An arginine near the end of a helix was the landmark of this site on a dihydrodipicolinate synthase family protein from the FCB group. Beside it lay a loop with exposed backbone and a neighbouring helix rich in alanine. The binder was a 123-residue nanobody. All structures and outcomes here were computed, and none was confirmed by experiment.

Target sequence: MTGAVRELAREVHGHGKPISAAVFPTPAIARRLVRQAWDEWPLDRVFPMLYHSFYLEDIPWIGDGVRAGAAALGSTPLNAGLYLPALDPPRLGAAITTAREAGADGVSLFEMHGLTDDHLVALRDALG

Starting nanobody: QVQLVESGGGLVQAGGSLRLSCAASGFTSRIVIMGWYRQAPGKEREFVAAIHVKGGSTYYADSVKGRFTISRDNAKNTVYLQMNSLKPEDTAVYYCAVKRRNSPGGFELPVYWGQGTQVTVSS

Modelled complex:
Amino acid sequence: MTGAVRELAREVHGHGKPISAAVFPTPAIARRLVRQAWDEWPLDRVFPMLYHSFYLEDIPWIGDGVRAGAAALGSTPLNAGLYLPALDPPRLGAAITTAREAGADGVSLFEMHGLTDDHLVALRDALG
Amino acid sequence: QVQLVESGGGLVQAGGSLRLSCAASGFTSRIVIMGWYRQAPGKEREFVAAIHVKGGSTYYADSVKGRFTISRDNAKNTVYLQMNSLKPEDTAVYYCAVKRRNSPGGFELPVYWGQGTQVTVSS
Repeated sequence: MTGAVRELAREVHGHGKPISAAVFPTPAIARRLVRQAWDEWPLDRVFPMLYHSFYLEDIPWIGDGVRAGAAALGSTPLNAGLYLPALDPPRLGAAITTAREAGADGVSLFEMHGLTDDHLVALRDALG
Repeated sequence: QVQLVESGGGLVQAGGSLRLSCAASGFTSRIVIMGWYRQAPGKEREFVAAIHVKGGSTYYADSVKGRFTISRDNAKNTVYLQMNSLKPEDTAVYYCAVKRRNSPGGFELPVYWGQGTQVTVSS
């Protein structure tokens, strides 16, 4: 898989364009479950799917995942992928703050159908 | 800007030890991660070890676990890499890096690199 990703990235960069991917939660989990070594991929941004409820985990696990990924990636920015249906507005705020403090360069929200005005307030408050 | 000064590199025989130091100066507030990366000739720069400033959590590449230890001196904004049981495969230029947030509430986390220090492990 890594060889194919390197070839694809070379093609995209040859056209002066960025490449990014959504990936499994941490380099360790991705290697264990799907043999995905995404920390070694020449991506321009990485979106770990830190969907805590899928793993029967809570918000601190999101922080753990961001810390591991951000440490491994060097200069490549990491945006924490968050699962909105498992995050009511106060918990969305906590997840964003946790991801930021752990070293994320941003967040990505999935699925937007569940986004409410209270979520937007929590988002604004967590961003400052 | 953040300035990084590395020291402690050199030539050492296999099985030996070295201790790398990296002192951060300038805008040292809001440092989130301090770490070490390395690049051998003809290879990509690779992760070695990192420490998070808040909480002190440490992370290591599989190739160095049990042999290398990262630590940090809060008072001096200095990160260390203790390298034990060195192997010829550890030969590389070792770079200190910090990830520092531009603003207190923002997400931007640019990386600042040191100049690198050569580590050569002879057989």

Numbering runs sequentially along each chain and follows no antibody scheme. At the start, the binder's CDR3 gathered around that arginine, target Arg100, and the loop after it. Binder Ile33, Tyr37, Phe47, Ala50, His52 and Tyr59 covered the target helix from Arg67 to Ala72, while binder Lys54 formed a salt bridge with target Glu101.

## Variant 1: A50S and L109N

A50S and L109N, placed in the starting design, were predicted to be strongly unfavorable to binding. Binder Ala50 in CDR2 had rested on target Ala71. Binder Leu109 in CDR3 had lain against target Gly103, its backbone hydrogen-bonded to Asp105. The variant had no reliable pose, so its contacts were unknown. Making both nonpolar side chains polar may have raised the cost of burying them, but neither mutation was tested alone.

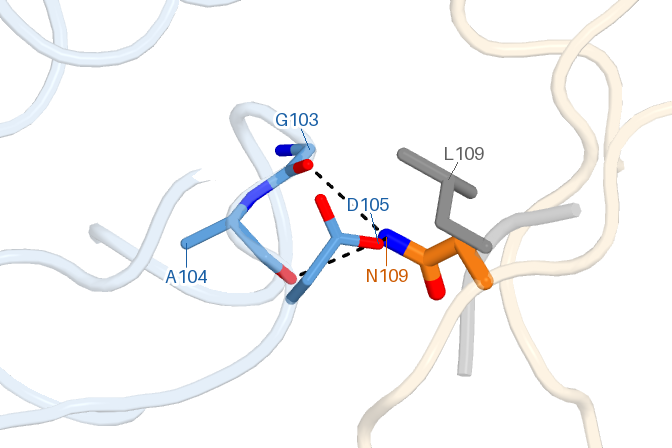
L109N beside target Gly103, Ala104 and Asp105, with the old side chain gray, the new one orange and the target blue. The close-ups each come from a single predicted structure, whose polar contacts are dashed; some don't hold up in repeat predictions, and the text doesn't count them.

## Variant 2: F107S and L109M

The F107S and L109M pair sharply lowered predicted affinity. Binder Phe107 had nestled among target Ile96, Arg100, Ala104, Asp105, Gly106 and Leu127. No dependable pose emerged after the change. A small polar serine probably could not replace the ring on this partly hydrophobic patch, although the methionine may have contributed.

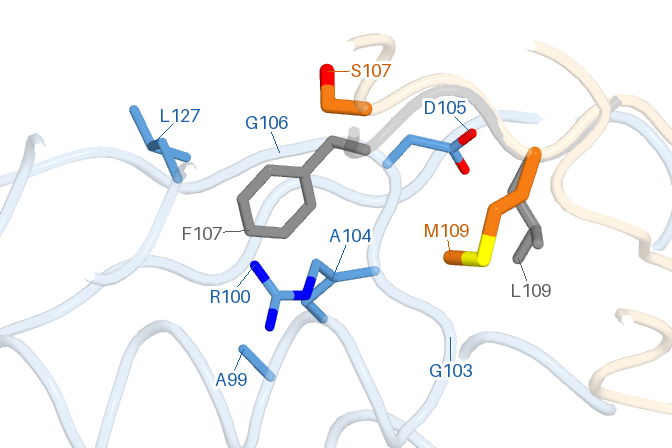
F107S and L109M laid onto the earlier pose, near target Arg100, Gly103, Asp105 and Leu127.

## Variant 3: R101S

R101S was a large computed regression from the running best, still the starting design. Binder Arg101 had leaned on target Arg100 and hydrogen-bonded to its backbone. With serine, the nanobody could not be placed with confidence. This lone mutation suggested that arginine's reach and hydrogen-bond donors mattered, even next to another positive charge.

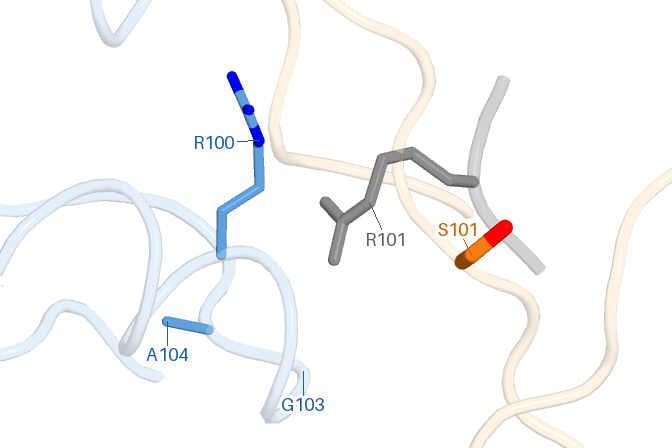
R101S near target Arg100, Gly103 and Ala104.

## Variant 4: I33F

I33F was expected to strengthen binding, and it became the running best. Binder Ile33 in CDR1 had touched only target Ala70, whereas phenylalanine spanned Arg67, Ala70 and Ala71. Alanines leave a helix face low and open, which plausibly suited a broad ring.

Nearby, binder His52 moved its hydrogen bond from the backbone of target Arg67 to that of Glu101 and met Ala102. Binder Arg101 added a hydrogen bond to the backbone of target Ala104.

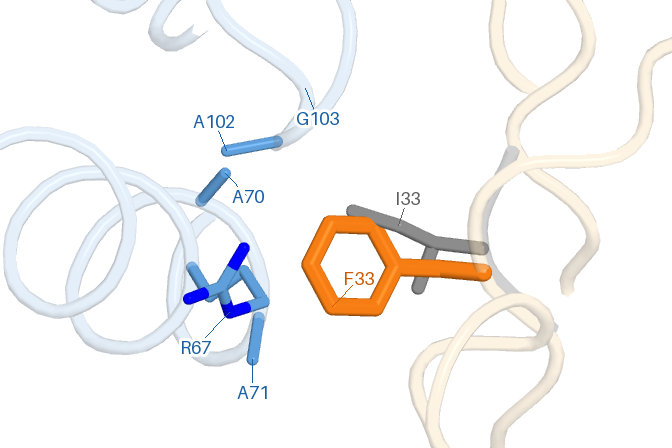
I33F with target Arg67, Ala70, Ala71, Ala102 and Gly103.

## Variant 5: F33L, G55Y and P110K

Together, F33L, G55Y and P110K left modelled binding about as it was, and they were not carried forward. Binder Leu33 held target Ala70 and Ala71 but lost Arg67. Binder Tyr55, where glycine had made no lasting contact, reached target Arg67 and hydrogen-bonded to Glu101. Binder position 110 had no stable contact before or after. The tyrosine's gains may have offset the loss of the ring at 33.

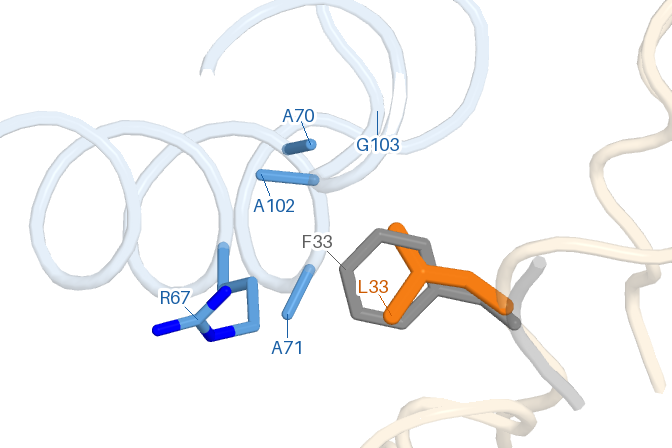
F33L with target Arg67, Ala70 and Ala71.

## Variant 6: F33W and H52Y

Built from the running best, the F33W and H52Y variant was predicted to be much the weaker binder. Binder Trp33 retained only target Ala71. Binder Tyr52 hydrogen-bonded to the backbone of target Arg67 and Ala71, giving up histidine's contacts with Glu101 and Ala102.

Binder Ala50 and Tyr59 came off target Ala71, and binder Lys99 traded its hydrogen bond to target Ala70 for a salt bridge with Asp105. The enlarged rings may have crowded the same stretch of helix, outweighing the new polar contacts.

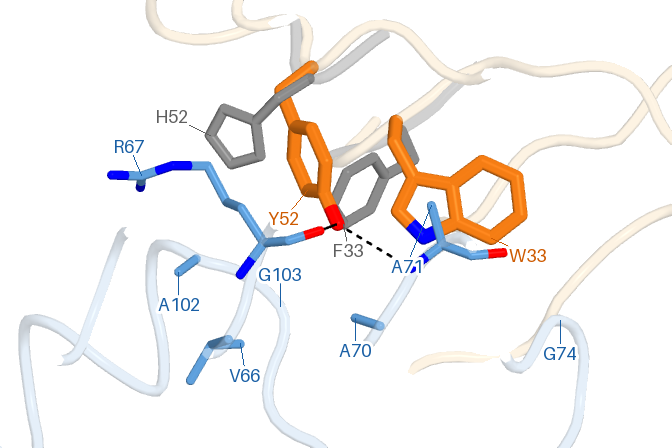
H52Y and F33W near target Arg67, Ala70, Ala71 and Ala102.

## Variant 7: R100S and N102P

R100S and N102P appeared highly unfavorable to binding in the prediction. Neither binder position made a persistent target contact before or after, and the only loss was binder Arg101's hydrogen bond to target Ala104. The contacts hardly explained so large a drop. Both mutations flanked Arg101, and proline restricts the backbone, so an altered CDR3 shape was one possibility.

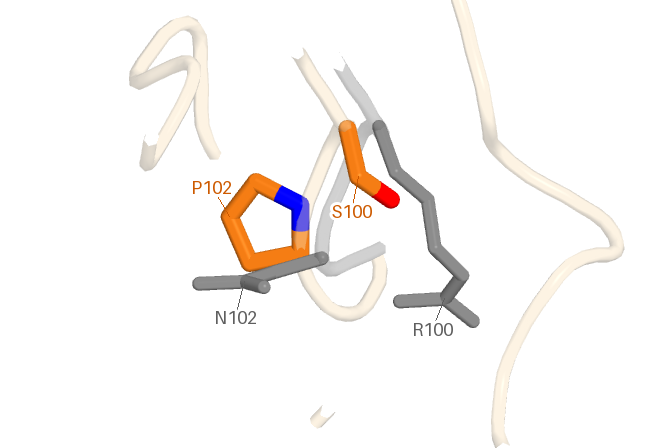
R100S and N102P in the binder, with no target residue close enough to draw.

## Variant 8: V32I, H52F and P104S

The combination of V32I, H52F and P104S enhanced predicted affinity, and all three joined Phe33 in the running best. Binder Val32 had only grazed target residues 101 to 103, while the longer isoleucine settled on Gly103. Binder Phe52 gave up histidine's hydrogen bond and lay against target Arg67 and Ala71. Binder position 104 made no steady contact in either form.

Binder Lys99 gained a hydrogen bond to the backbone of target Gly103 and a salt bridge with Asp105, and binder Glu108 paired with target Arg45. Meanwhile, binder Phe33 left target Arg67, and binder Ala50 and Tyr59 left target Ala71. A better nonpolar fit was plausible, but no single mutation could take the credit.

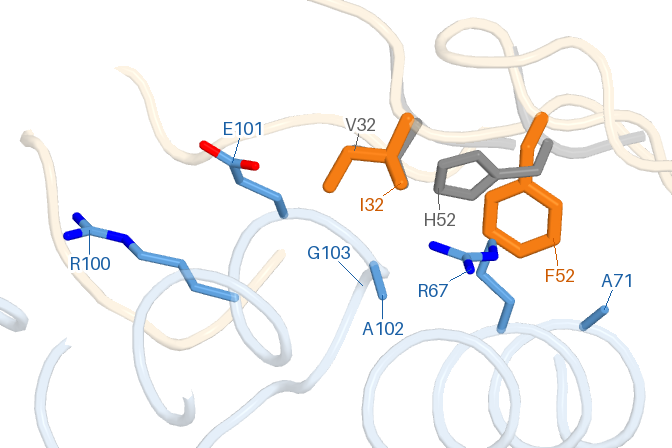
H52F and V32I with target Arg67, Ala71 and Arg100 through Gly103.

## Variant 9: I32H

I32H marked a steep predicted decline from the running best. Binder Ile32 had sat against target Gly103, and histidine yielded no trustworthy pose. Glycine offers mainly backbone to rest on, and an aliphatic side chain such as valine or isoleucine probably fitted there more easily than a polar ring.

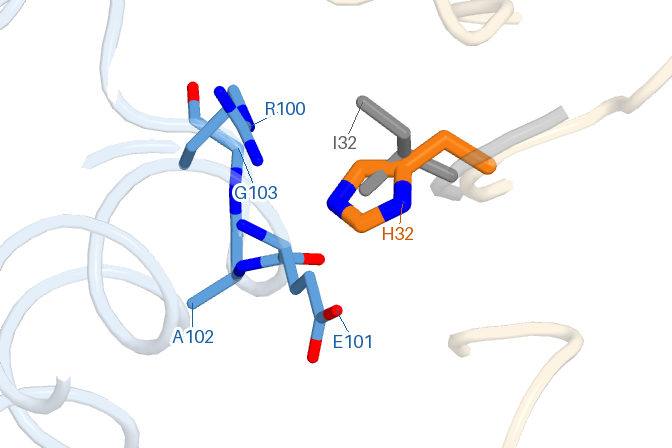
I32H beside target Arg100, Glu101, Ala102 and Gly103.

## Variant 10: F52Y and P110K

F52Y with P110K was expected to weaken binding greatly. Binder Phe52 had covered target Arg67 and Ala71, binder Pro110 had no regular partner, and the new pose was uncertain. P110K had already appeared in a neutral variant, whereas Tyr52 had now appeared in two poor ones. That cast suspicion on the added hydroxyl without isolating it.

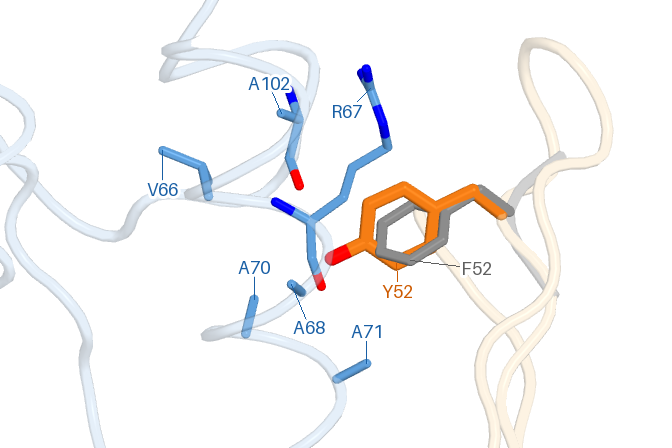
F52Y laid onto the earlier pose, near target Arg67, Ala68, Ala70 and Ala71.

## Variant 11: F52T and L109F

F52T and L109F in the binder severely weakened modelled binding and left no credible pose. Threonine removed the ring that had lain on target Arg67 and Ala71, while phenylalanine added bulk where binder Leu109 had met target Gly103. Lost coverage of the helix, crowding at the loop, or both could have been responsible.

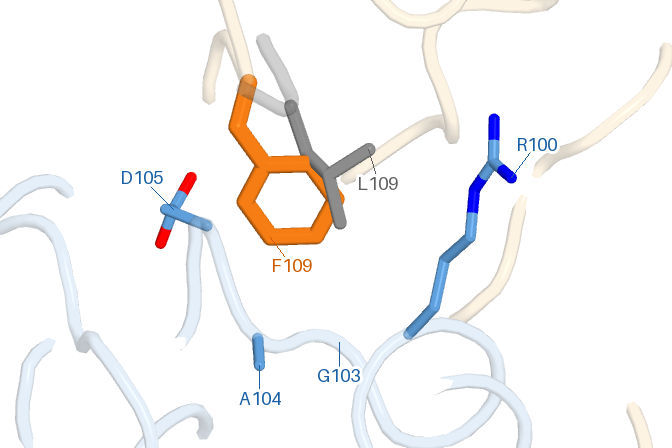
L109F laid onto the earlier pose, near target Arg100, Gly103, Ala104 and Asp105.

## Variant 12: F107W and L109A

The F107W and L109A variant was predicted to be the stronger binder and replaced the running best. By this stage, binder Phe107 lay only on target Asp105 and Gly106. Tryptophan kept those, reached target Ile96, Arg100, Ala104, Val107 and Leu127, and hydrogen-bonded to the backbone of Leu127. Its indole offered more surface and an NH donor that phenylalanine lacks.

Binder Ala109 merely brushed target Asp105, losing leucine's packing and backbone hydrogen bond. Binder Arg101 regained contact with target Arg100 and Ala104, while binder Glu108 lost its salt bridge. The smaller alanine may have let the tryptophan settle, although the two effects were not separated.

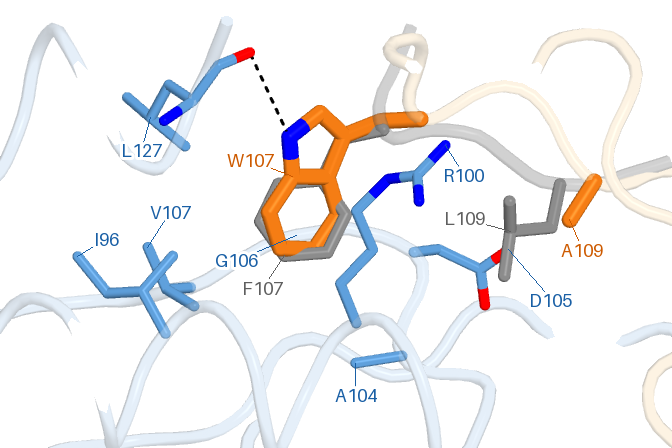
F107W and L109A with target Ile96, Arg100, Ala104 through Val107, and Leu127.

## Variant 13: F33L and R101K

Placed in the running best, F33L and R101K were computed to be unfavorable to binding. Binder Leu33 kept target Ala70 but lost Ala71. Binder Lys101 only skimmed target Glu101, whereas arginine had hydrogen-bonded to the backbone of target Arg100 and Ala104. Binder Ser103 and Ser104 also lost backbone hydrogen bonds to target Arg100. Lysine preserved the charge, so arginine's branched donor group was probably what counted, consistent with R101S. The leucine may have shared the blame.

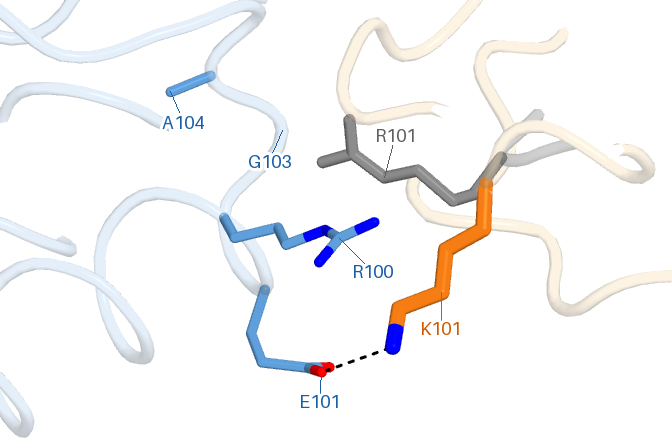
R101K near target Arg100, Glu101, Gly103 and Ala104.

## Variant 14: F33W, S57P and S103D

The F33W, S57P and S103D variant had lower predicted affinity than the running best. Binder Trp33 lay on target Gly74 instead of Ala70 and Ala71, again suggesting a ring too large for that spot. Binder Asp103 lost serine's backbone hydrogen bond to target Arg100, and binder Ser104 lost its own, although binder Gly105 gained one. Binder position 57 stayed at the fringe of target Arg67.

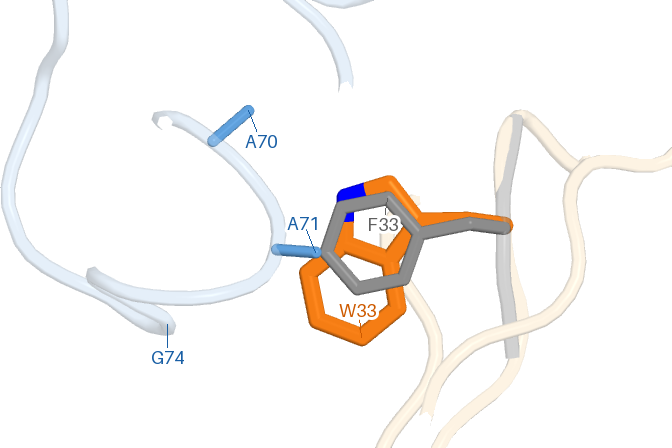
F33W beside target Ala70, Ala71 and Gly74.

## Variant 15: S57E, Y59D and V111T

S57E, Y59D and V111T amounted to a large predicted regression, with no convincing pose. Binder Tyr59 had hydrogen-bonded to target Arg67 and rested on it and Ala68, with binder Ser57 barely in reach. Binder Val111 had touched target Ser75. Acidic residues near an arginine might look attractive, but any benefit apparently failed to repay the loss of aromatic and nonpolar surface.

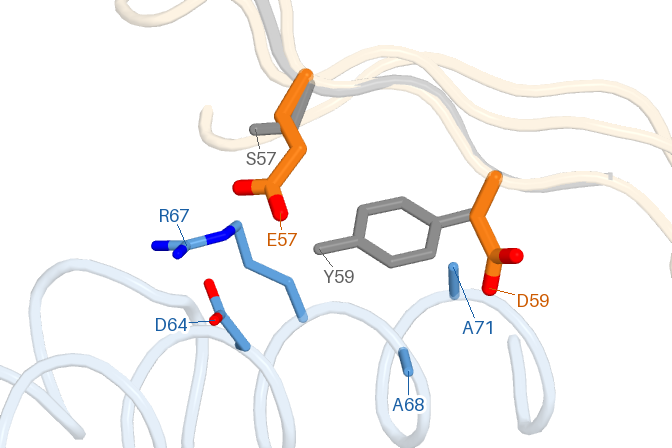
Y59D and S57E laid onto the earlier pose, near target Asp64, Arg67, Ala68 and Ala71.

## The final design and what the target favored

Variant 12 was the overall best, and its predicted binding was far better than that of the start, with a confidently modelled interface. It carried V32I, I33F, H52F, P104S, F107W and L109A.

Final nanobody: QVQLVESGGGLVQAGGSLRLSCAASGFTSRIIFMGWYRQAPGKEREFVAAIFVKGGSTYYADSVKGRFTISRDNAKNTVYLQMNSLKPEDTAVYYCAVKRRNSSGGWEAPVYWGQGTQVTVSS

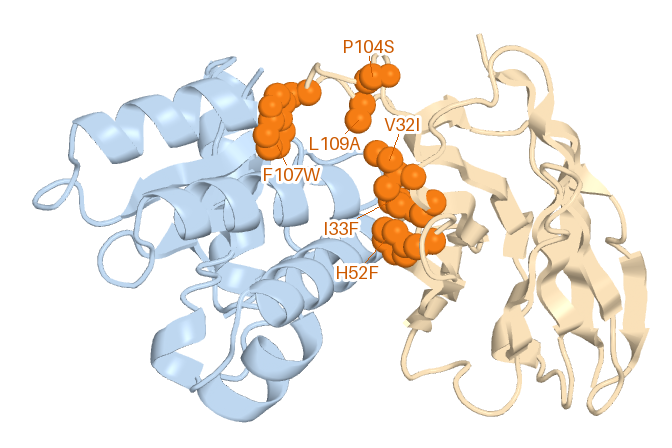
The whole final complex, with the target pale blue, the binder pale orange and the side chains that differ from the start as orange spheres.

Along the target helix from Arg67 to Ala72, the predictions favored aromatic cover, with phenylalanine at binder positions 33 and 52 and tyrosine at 59. Around target Arg100 and the following loop, they favored an aliphatic isoleucine at binder position 32, arginine at 101 to bond with exposed backbone, and tryptophan at 107 paired with alanine at 109. Binder Tyr37, Phe47 and Trp113 completed the interface, along with the salt bridges of Lys54 and Lys99, but none of these was varied.

The clearest things to avoid, each tested alone, were serine at binder position 101 and histidine at 32. Combined mutations also argued, less directly, against tryptophan at 33, tyrosine or threonine at 52, serine at 107, and acids at 57 and 59. The predictions likewise favored keeping binder Arg100 and Asn102, which made no steady target contact but may have held CDR3 in shape.